Fitting an antibody to a bacterial virulence factor domain

A binder at this site has to cover greasy and aromatic side chains without stranding the charged and polar groups that lie among them. Burying leucine or tryptophan is usually favorable, whereas taking water away from lysine or aspartate has a cost unless a new partner replaces it. The target is a bacterial virulence factor domain-containing protein, and the binder is an antibody Fv. All structures and binding changes here are computed predictions, not laboratory measurements.

Target sequence: MAEYKILYWKDIPAQIKVFEGRRPISYPLPTIFQEEIDRIAMEQGILDSNKYLEYWHWTERAERNGTAAEVINALVKEFEEKFPNL

Starting design: VH: QVQLVQSGAEVKKPGASVKVSCKASGYTFTRYVMNWVRQATGQGLEWMGGMLPLIDVTGYAQKFQGRVTMTTNTAISTAYMELSSLRSEDTAVYYCVRTIFGGRRASLGDEDYPWGQGTLVTVSS VL: QSVLTQPPSASGTPGQRVTISCSGSSSNIGSYYVSWYQQLPGTAPKLLIYSNNKRPSGVPDRFSGSKSGTSASLAIGGLQSEDEADYYCAADDSRNLLDWVFGGGTRLTVL

Co-folded model of the target and the binder:
């Protein structure tokens, strides 16, 4: 059983943090997600550091069966399926 | 004025760990990326990783994954870099350096990017 | 081993214009701002250029930066003996959040 939370910019995921024991594991998503964040930020004129930073947020912790590595792999696959056109 | 003041030089044996601190002042500590960059004698600059406290994000260079831990104490505006399982090739000057994180990332209009003064870490047997 | 590619050395005589190239990819220079750092012997690096082409206070206007596609360039006009230093380009990289990549550095000799 591993706990995890997801870092978003608006509604686009960027990083997974998994808690197995006391030390968290941070895993960046594939680069296409950061590229999409950058595209939207440019398109909407959200380039100023103060405004840009306001859209970053973590979800609440959730739980999932498996090791940290298994949970990370499953989540990445699910995000890739949710954003197939990236 | 922005200042980054690092802890003093360290001498370590192979296999040990070192923890370098970087005390920041003159700016809102949590809103900027604090980076760690090292330089061995006669060599180039090597990014080790960085942390952005406001959003609790840490990124490590692949070379240092598993050996480096970067943390902060926001109450005292201090960043830390701990490197474990030291080897002789880890002998270097270690710098902290502040950068800006924005939509086109780094260098978005803050003219003052101070580096810390550097911390020499010597790993010798 | 550096992600960004710079020539390892450059040289010029006083008064000349010198350029230092920095080659990257679409994941770094192609997408993000470039900065340049000057490192005098025995000192910490100092910011020379930020946001591709902007100078911090105190940097002479004979230093200029530019970016085209996935490459950047630092130009030093009116070369002076005190410009003898190591020069590094840097940029963020989209491959990881917070990923910051450097060039291998260029040692400028003033002849």
């Amino acid at each position: 059983m591993a706990e995890y939370k997801i870092l978003y910019w608006k509604d686009i995921p960027a990083q997974i943090k998994v808690f197995e024991g006391r030390r968290p594991i941070s895993y960046p998503l594939p680069t296409i997600f950061q590229e999409e964040i950058d595209r939207i930020a440019m398109e909407q004129g959200i380039l100023d550091s103060n405004k840009y930073l306001e859209y970053w947020h973590w979800t609440e912790r959730a739980e999932r069966n498996g090791t940290a590595a298994e949970v990370i792999n499953a989540l990445v696959k699910e995000f890739e399926e949710k954003f197939p056109n990236l | 004025q922005v200042q980054l003041v690092q802890s003093g030089a360290e001498v370590k044996k192979p296999g040990a760990s070192v923890k370098v601190s970087c005390k920041a002042s003159g700016y809102t500590f949590t809103r900027y990326v604090m980076n760690w960059v090292r330089q061995a004698t006669g060599q180039g600059l090597e990014w080790m990783g960085g942390m952005l406290p406001l959003i609790d994000v840490t990124g490590y260079a692949q070379k240092f994954q598993g050996r480096v831990t970067m943390t902060t104490n926001t109450a005292i505006s201090t960043a830390y870099m701990e490197l474990s399982s030291l080897r002789s090739e880890d002998t270097a000057v270690y710098y902290c350096v502040r950068t800006i994180f924005g939509g086109r990332r780094a260098s978005l209009g803050d003219e003052d990017y101070p580096w810390g003064q550097g911390t020499l870490v010597t790993v010798s047997s | 081993q550096s992600v960004l590619t710079q020539p390892p050395s450059a040289s010029g005589t006083p008064g000349q214009r010198v350029t230092i190239s920095c080659s990257g990819s679409s994941s770094n220079i192609g997408s993000y701002y470039v900065s340049w750092y000057q490192q005098l012997p025995g000192t910490a690096p100092k910011l020379l250029i930020y946001s591709n082409n902007k100078r911090p206070s105190g940097v002479p206007d004979r230093f200029s930066g530019s970016k085209s596609g996935t490459s950047a360039s630092l130009a030093i006009g009116g070369l002076q003996s005190e410009d003898e230093a190591d020069y590094y380009c840097a940029a963020d990289d989209s491959r990881n959040l917070l990923d910051w990549v450097f060039g291998g550095g260029t040692r400028l000799t003033v002849l």

Numbering runs sequentially along each chain and follows no antibody scheme. Binder residues are marked VH or VL, and residues without a chain label belong to the target.

In the starting model, the second VH binding loop, CDR-H2, lies against the target's Leu7, Leu53 and Trp56 and forms a salt bridge with Lys17. CDR-H3 reaches Met42, Ser49, Tyr52 and Trp56, while the VL loops meet Pro28, Asp38 and Trp56. Each variant is built from and compared with the working design, meaning the best one so far.

From what the model says, changing VL Asp99 to Glu likely has no effect on binding. Neither side chain holds a lasting contact with the target from this CDR-L3 position, and the added methylene leaves the charge as it was. The working design keeps Asp.

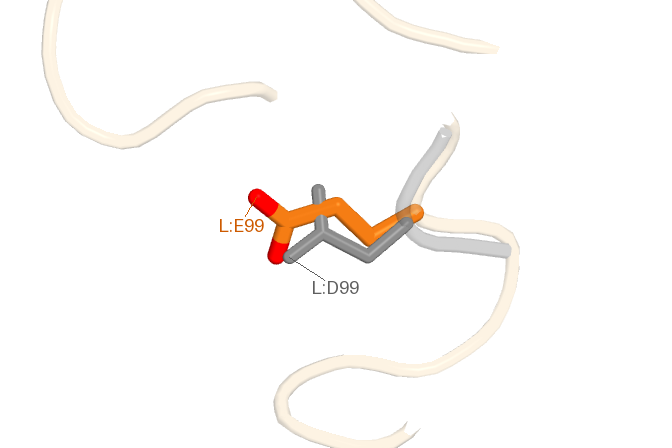
VL Asp99 to Glu, with the old side chain gray and the new one orange; target residues are blue in close-ups, but none is near enough to appear here. Here and below, any dashes link polar atoms that lie close in one sampled model; the text goes by what most predictions agree on, which may be fewer bonds.

As a result of changing VH Ile55 to Asp, VH Gly103 to Arg and VL Tyr32 to Trp, predicted affinity decreases sharply. VH Ile55 normally rests on Trp56, and VL Tyr32 hydrogen-bonds to Asp38. The variant cannot be placed reliably, so its contacts are unknown. A carboxylate against an indole ring and the loss of the tyrosine hydroxyl are both plausible costs, but the three changes cannot be separated, and none is kept.

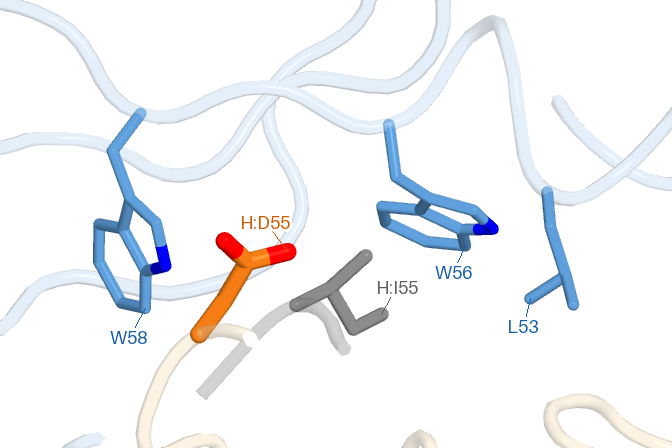
VH Ile55 to Asp, overlaid on the working design's pose, with target Leu53, Trp56 and Trp58.

Bearing VH Ile55 to Phe alone, the binder is predicted to bind less strongly. Besides covering Trp56, this CDR-H2 isoleucine makes a backbone hydrogen bond to Trp58. With Phe, the model finds no convincing arrangement. Hydrophobicity alone seems insufficient, perhaps because a broad ring fits poorly where a compact, branched chain sits. Ile stays.

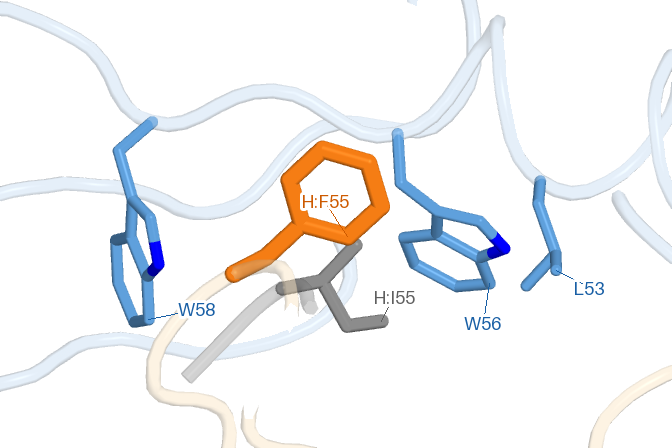
VH Ile55 to Phe beside target Leu53, Trp56 and Trp58.

The model suggests that changing VH Arg31 to Val, VH Arg105 to Thr and VL Leu97 to Tyr greatly diminishes binding. Beforehand, VH Arg31 hydrogen-bonds to Asn50, VH Arg105 grazes Asp38 and VL Leu97 leans on Trp56. No dependable complex emerges afterward. Valine cannot make a side-chain hydrogen bond, and tyrosine may crowd Trp56, though neither explanation is tested alone. The set is dropped.

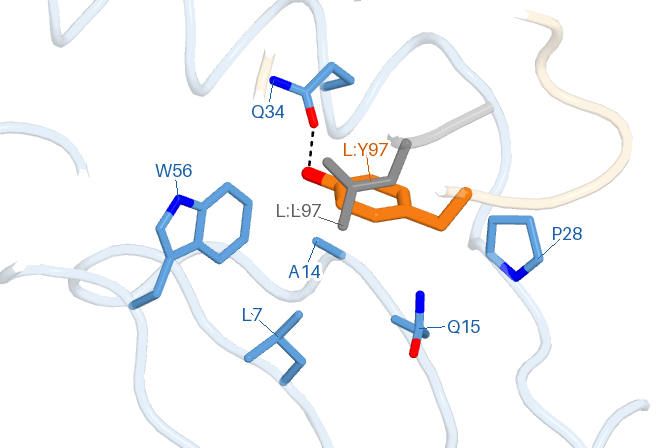
VL Leu97 to Tyr among target Leu7, Ala14, Pro28 and Trp56.

With VH Leu54 changed to Trp, VH Arg104 to Met and VL Leu97 to Gly, computed affinity falls steeply. The original side chains sit against Leu53, Met42 and Trp56, respectively, and the variant's placement is uncertain. It adds bulk, removes a charge and deletes a hydrophobic side chain all at once, any of which might matter. The working design is unchanged.

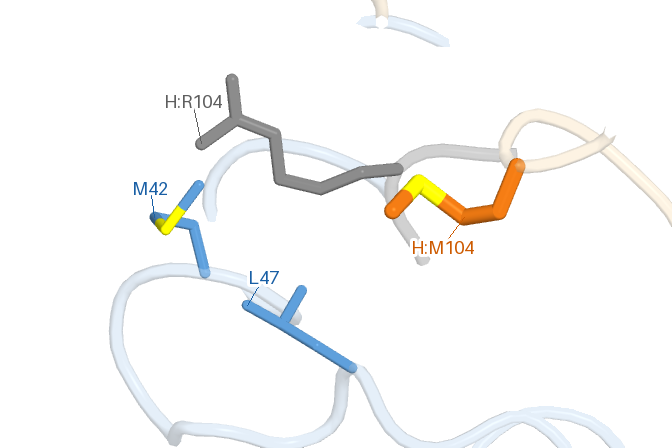
VH Arg104 to Met, overlaid on the working design's pose, with target Met42 and Leu47.

Carrying VH Ile55 to Gln, the binder is expected to bind much less strongly. The packing against Trp56 gives way to a complex the model cannot settle. An amide probably pays to leave water without finding a good partner. Together with the Phe result, this suggests that the position needs both nonpolar character and a compact shape, and Ile is retained.

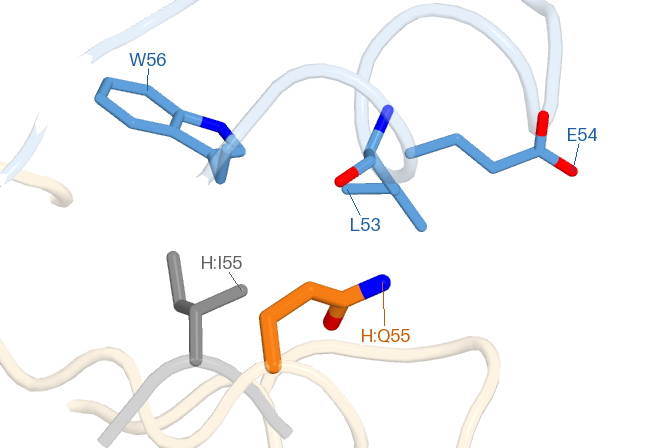
VH Ile55 to Gln near target Leu53, Glu54 and Trp56.

According to the model, changing VH Leu52 to Met, VH Arg104 to Trp and VL Ser94 to Tyr likely diminishes binding. Locally, each new side chain gains contact. VH Met52 settles on Leu53, VL Tyr94 meets Thr31, and VH Trp104 hydrogen-bonds to Asp38 while covering it, Ala41 and Met42. Elsewhere, however, packing is lost between VH Val57 and Leu7, VL Tyr32 and Asp38, and VL Leu97 and Trp56. The larger residues may gain their contacts by shifting the rest of the interface. None is carried forward.

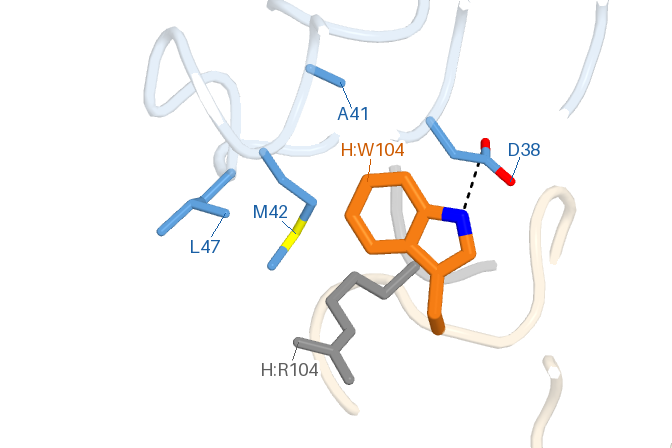
VH Arg104 to Trp with target Asp38, Ala41, Met42 and Leu47.

After a change of VH Gly103 to Phe, predicted affinity holds. This CDR-H3 glycine only brushes Leu47 and Tyr52, whereas the ring spreads over Asp38, Ala41, Met42 and Leu47. Meanwhile VH Val57 loses its packing against Leu7, which may offset the gain. There is apparently room for a ring but no net reward, so Gly remains.

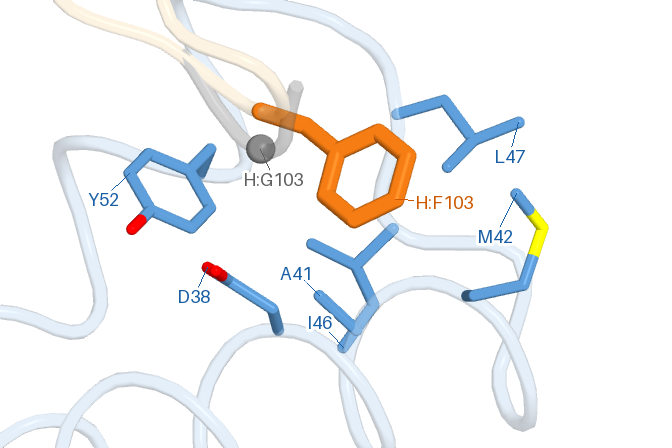
VH Gly103 to Phe among target Asp38, Ala41, Met42, Leu47 and Tyr52.

Bearing VH Leu52 to Ile, the binder is modelled to bind with about the same strength. A glancing contact with Leu53 becomes firmer packing, but the two isomers offer similar nonpolar surface, which may be why little changes. Leu stays in the working design.

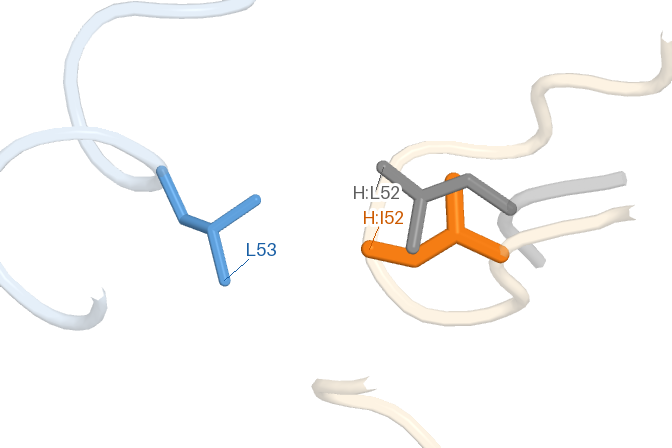
VH Leu52 to Ile beside target Leu53.

From what the model says, changing VH Val57 to Asp likely diminishes binding by a large margin. Valine lies against Leu7, and with aspartate there is no trustworthy bound structure. A leucine surface offers a carboxylate nothing in exchange for its lost water, which is a reasonable explanation. The change is discarded.

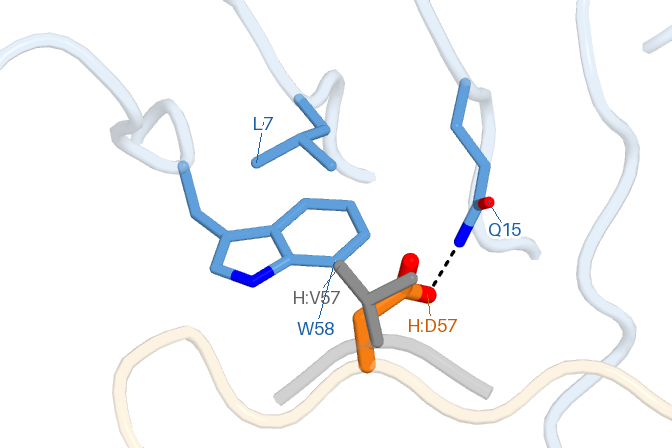
VH Val57 to Asp near target Leu7, Gln15 and Trp58.

As a result of changing VH Phe101 to Leu, VH Tyr113 to Ala and VL Asn96 to Ser, predicted affinity increases. VH Leu101 keeps the backbone hydrogen bond to Ser49 and the packing against Tyr52, while giving up Trp56. VL Ser96 still rests on Pro28, and VH position 113 has no persistent target contact in either form. A new hydrogen bond joins the backbones of VH Gly103 and the target's Leu47. A smaller residue at VH position 101 may let CDR-H3 settle closer, but the credit belongs to the set. All three enter the working design.

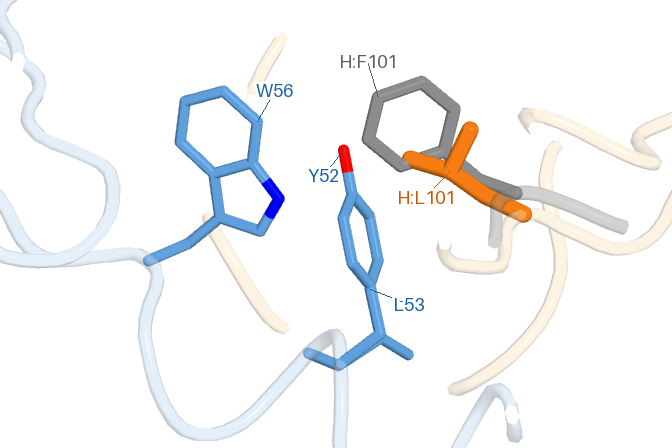
VH Phe101 to Leu with target Tyr52, Leu53 and Trp56.

With VH Leu52 changed to Asn, the binder is predicted to bind far less strongly. Leucine only skims Leu53, yet its replacement leaves the model unsure how the partners meet. So light a contact does not explain so large a loss. A nonpolar residue here may help support CDR-H2 itself. Asn is not kept.

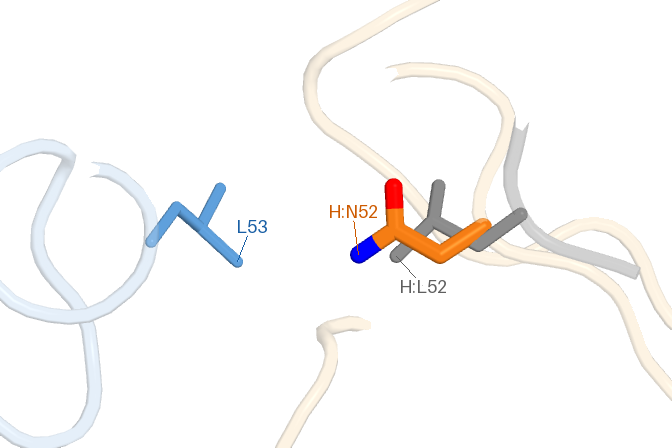
VH Leu52 to Asn beside target Leu53.

The model indicates that changing VH Val57 to Leu, VH Ser107 to Pro and VL Leu97 to Pro likely enhances binding. VH position 57 trades light contact with Leu7 and Trp58 for light contact with Leu7 and Gln15. VL Pro97 preserves the packing against Trp56, and VH position 107 makes no regular contact before or after. The gains appear elsewhere: VH Asp56 forms a salt bridge with Lys5, and the backbone of framework residue VH Gly66 hydrogen-bonds to Arg23. Proline restricts backbone motion and could hold the loops in useful shapes, although no change is isolated here. All three are carried forward.

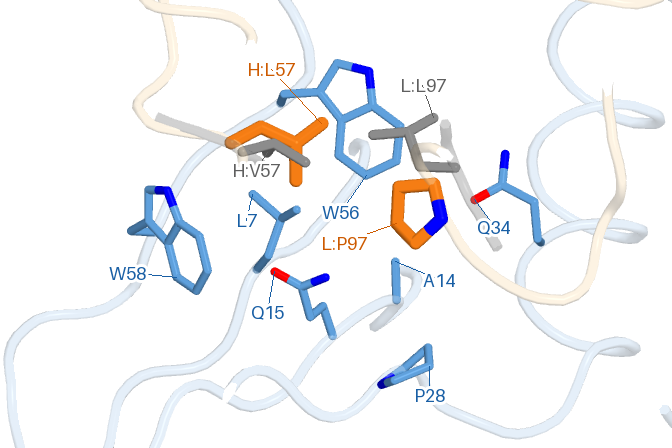
VL Leu97 to Pro and VH Val57 to Leu among target Leu7, Ala14, Gln15, Trp56 and Trp58.

When VH Gly102 is changed to Ile, computed affinity drops greatly. Glycine sits lightly against Ser49 and Tyr52, and the variant has no well-defined placement. A branched side chain may clash there or forbid a backbone turn that glycine allows. The working design keeps Gly.

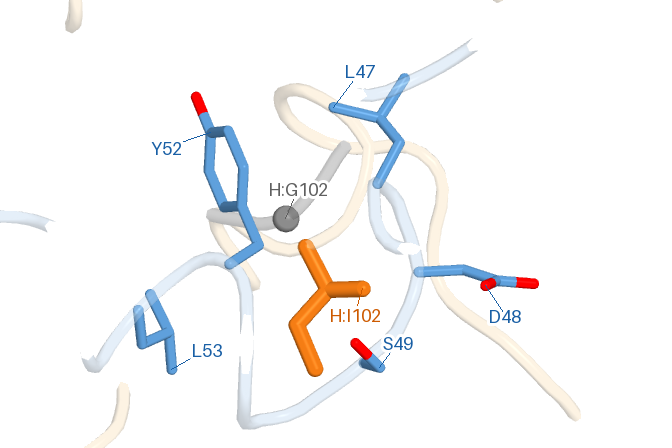
VH Gly102 to Ile near target Leu47, Asp48, Ser49, Tyr52 and Leu53.

Bearing VH Leu101 to Phe, VH Leu108 to Thr and VL Ser96 to Asn, the binder is expected to bind much more weakly. Two of these changes restore starting residues. VH Phe101 regains Trp56 but loses the backbone hydrogen bond to Ser49, VH Thr108 gives up leucine's contact with Asp48, and VL Asn96 stays on Pro28. The links from VH Asp56 to Lys5 and from VH Gly66 to Arg23 also disappear. This fits a preference for Leu at VH position 101, though the other changes could be responsible. The variant is set aside.

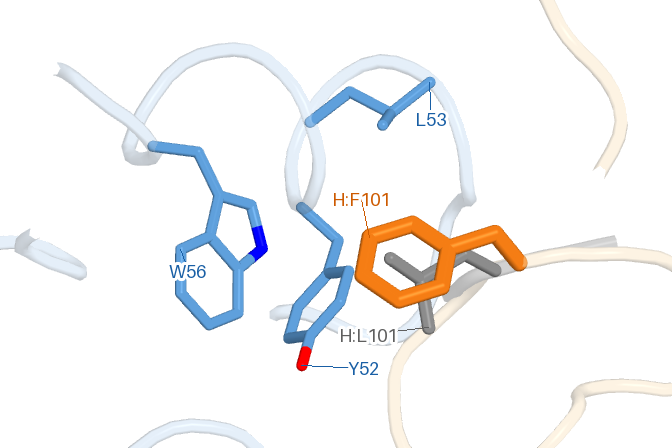
VH Leu101 to Phe with target Tyr52, Leu53 and Trp56.

By the model's account, changing VH Leu52 to Val likely enhances binding. Both residues make only marginal contact with Leu53, so the contacts offer no explanation. Since Ile is neutral and Asn is strongly disfavored, a smaller side chain that remains nonpolar may seat the loop better. Val joins the working design.

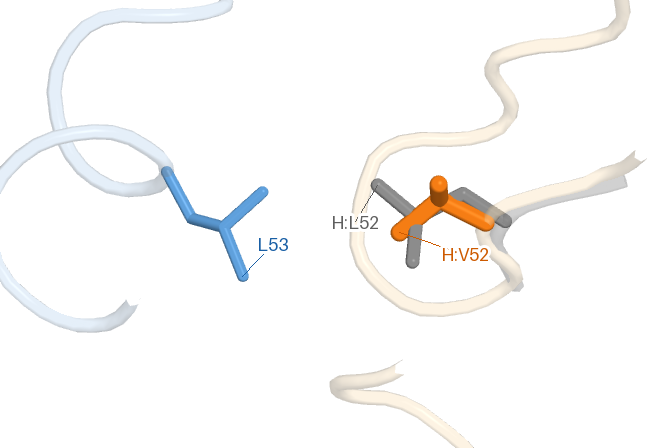
VH Leu52 to Val beside target Leu53.

As a result of changing VH Leu57 to Ile, VH Arg104 to Gly and VL Ser96 to Arg, predicted affinity decreases sharply. VH Ile57 gains packing against Leu7 and Trp56, and VL Pro97 picks up Pro28 as VL Arg96 leaves it. VH Gly104 loses arginine's contact with Gln34 and merely grazes Ala41 and Met42. Backbone hydrogen bonds also vanish from VH Thr58 to Gln15, VH Gly66 to Arg23 and VH Leu101 to Ser49. The added packing seems unable to repay such widespread losses, and the changes are dropped.

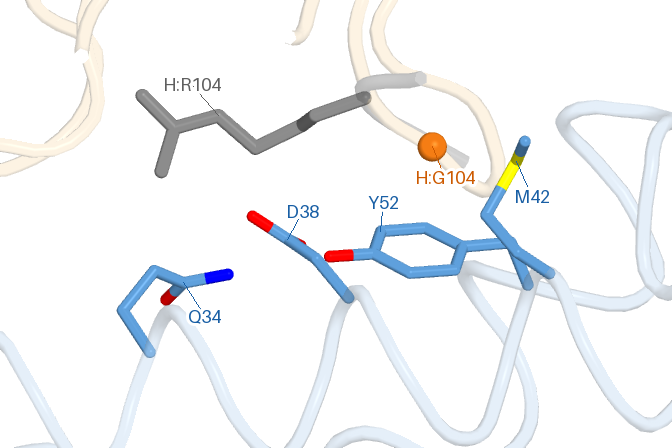
VH Arg104 to Gly with target Gln34, Asp38, Met42 and Tyr52.

The best design overall therefore carries VH Leu52 to Val, VH Val57 to Leu, VH Phe101 to Leu, VH Ser107 to Pro, VH Tyr113 to Ala, VL Asn96 to Ser and VL Leu97 to Pro. It is predicted to bind far better than the starting design, and its interface is modelled with confidence.

Final design: VH: QVQLVQSGAEVKKPGASVKVSCKASGYTFTRYVMNWVRQATGQGLEWMGGMVPLIDLTGYAQKFQGRVTMTTNTAISTAYMELSSLRSEDTAVYYCVRTILGGRRAPLGDEDAPWGQGTLVTVSS VL: QSVLTQPPSASGTPGQRVTISCSGSSSNIGSYYVSWYQQLPGTAPKLLIYSNNKRPSGVPDRFSGSKSGTSASLAIGGLQSEDEADYYCAADDSRSPLDWVFGGGTRLTVL

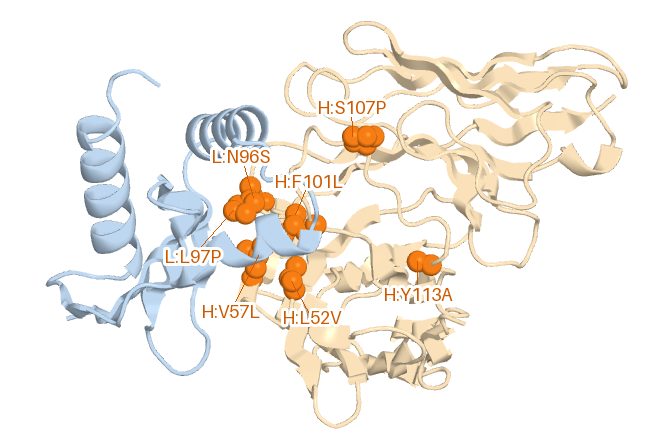
The final complex, with the target pale blue, the binder pale orange and the side chains that differ from the start as orange spheres.

For this target, the predictions favor compact nonpolar side chains on the hydrophobic patch: VH Ile55 on Trp56, VL Pro97 on Trp56 and Ala14, VH Leu54 on Leu53, and VH Leu101 on Tyr52. Nearby they favor a small aliphatic residue at VH position 52 and a nonpolar one at VH position 57, with VL Ser96 against Pro28. The evidence is firmest at VH positions 52 and 55, where several changes are tested singly.

Around that patch, the favored design keeps polar partners: VH Asp56 for Lys17, VH Arg31 for Asn50, VH Thr69 for Arg23 and VL Tyr32 for Asp38. VH Arg104 lies against Gln34, VH Arg105 against Asp38 and Met42, and VH Ala106 against Leu47. Backbone hydrogen bonds from VH positions 55, 58, 66, 101 and 103 complete the interface. The predictions argue against polar side chains at VH positions 52, 55 and 57, a ring at VH position 55, bulk in place of VH Gly102, and extra local packing that comes at the expense of contacts elsewhere.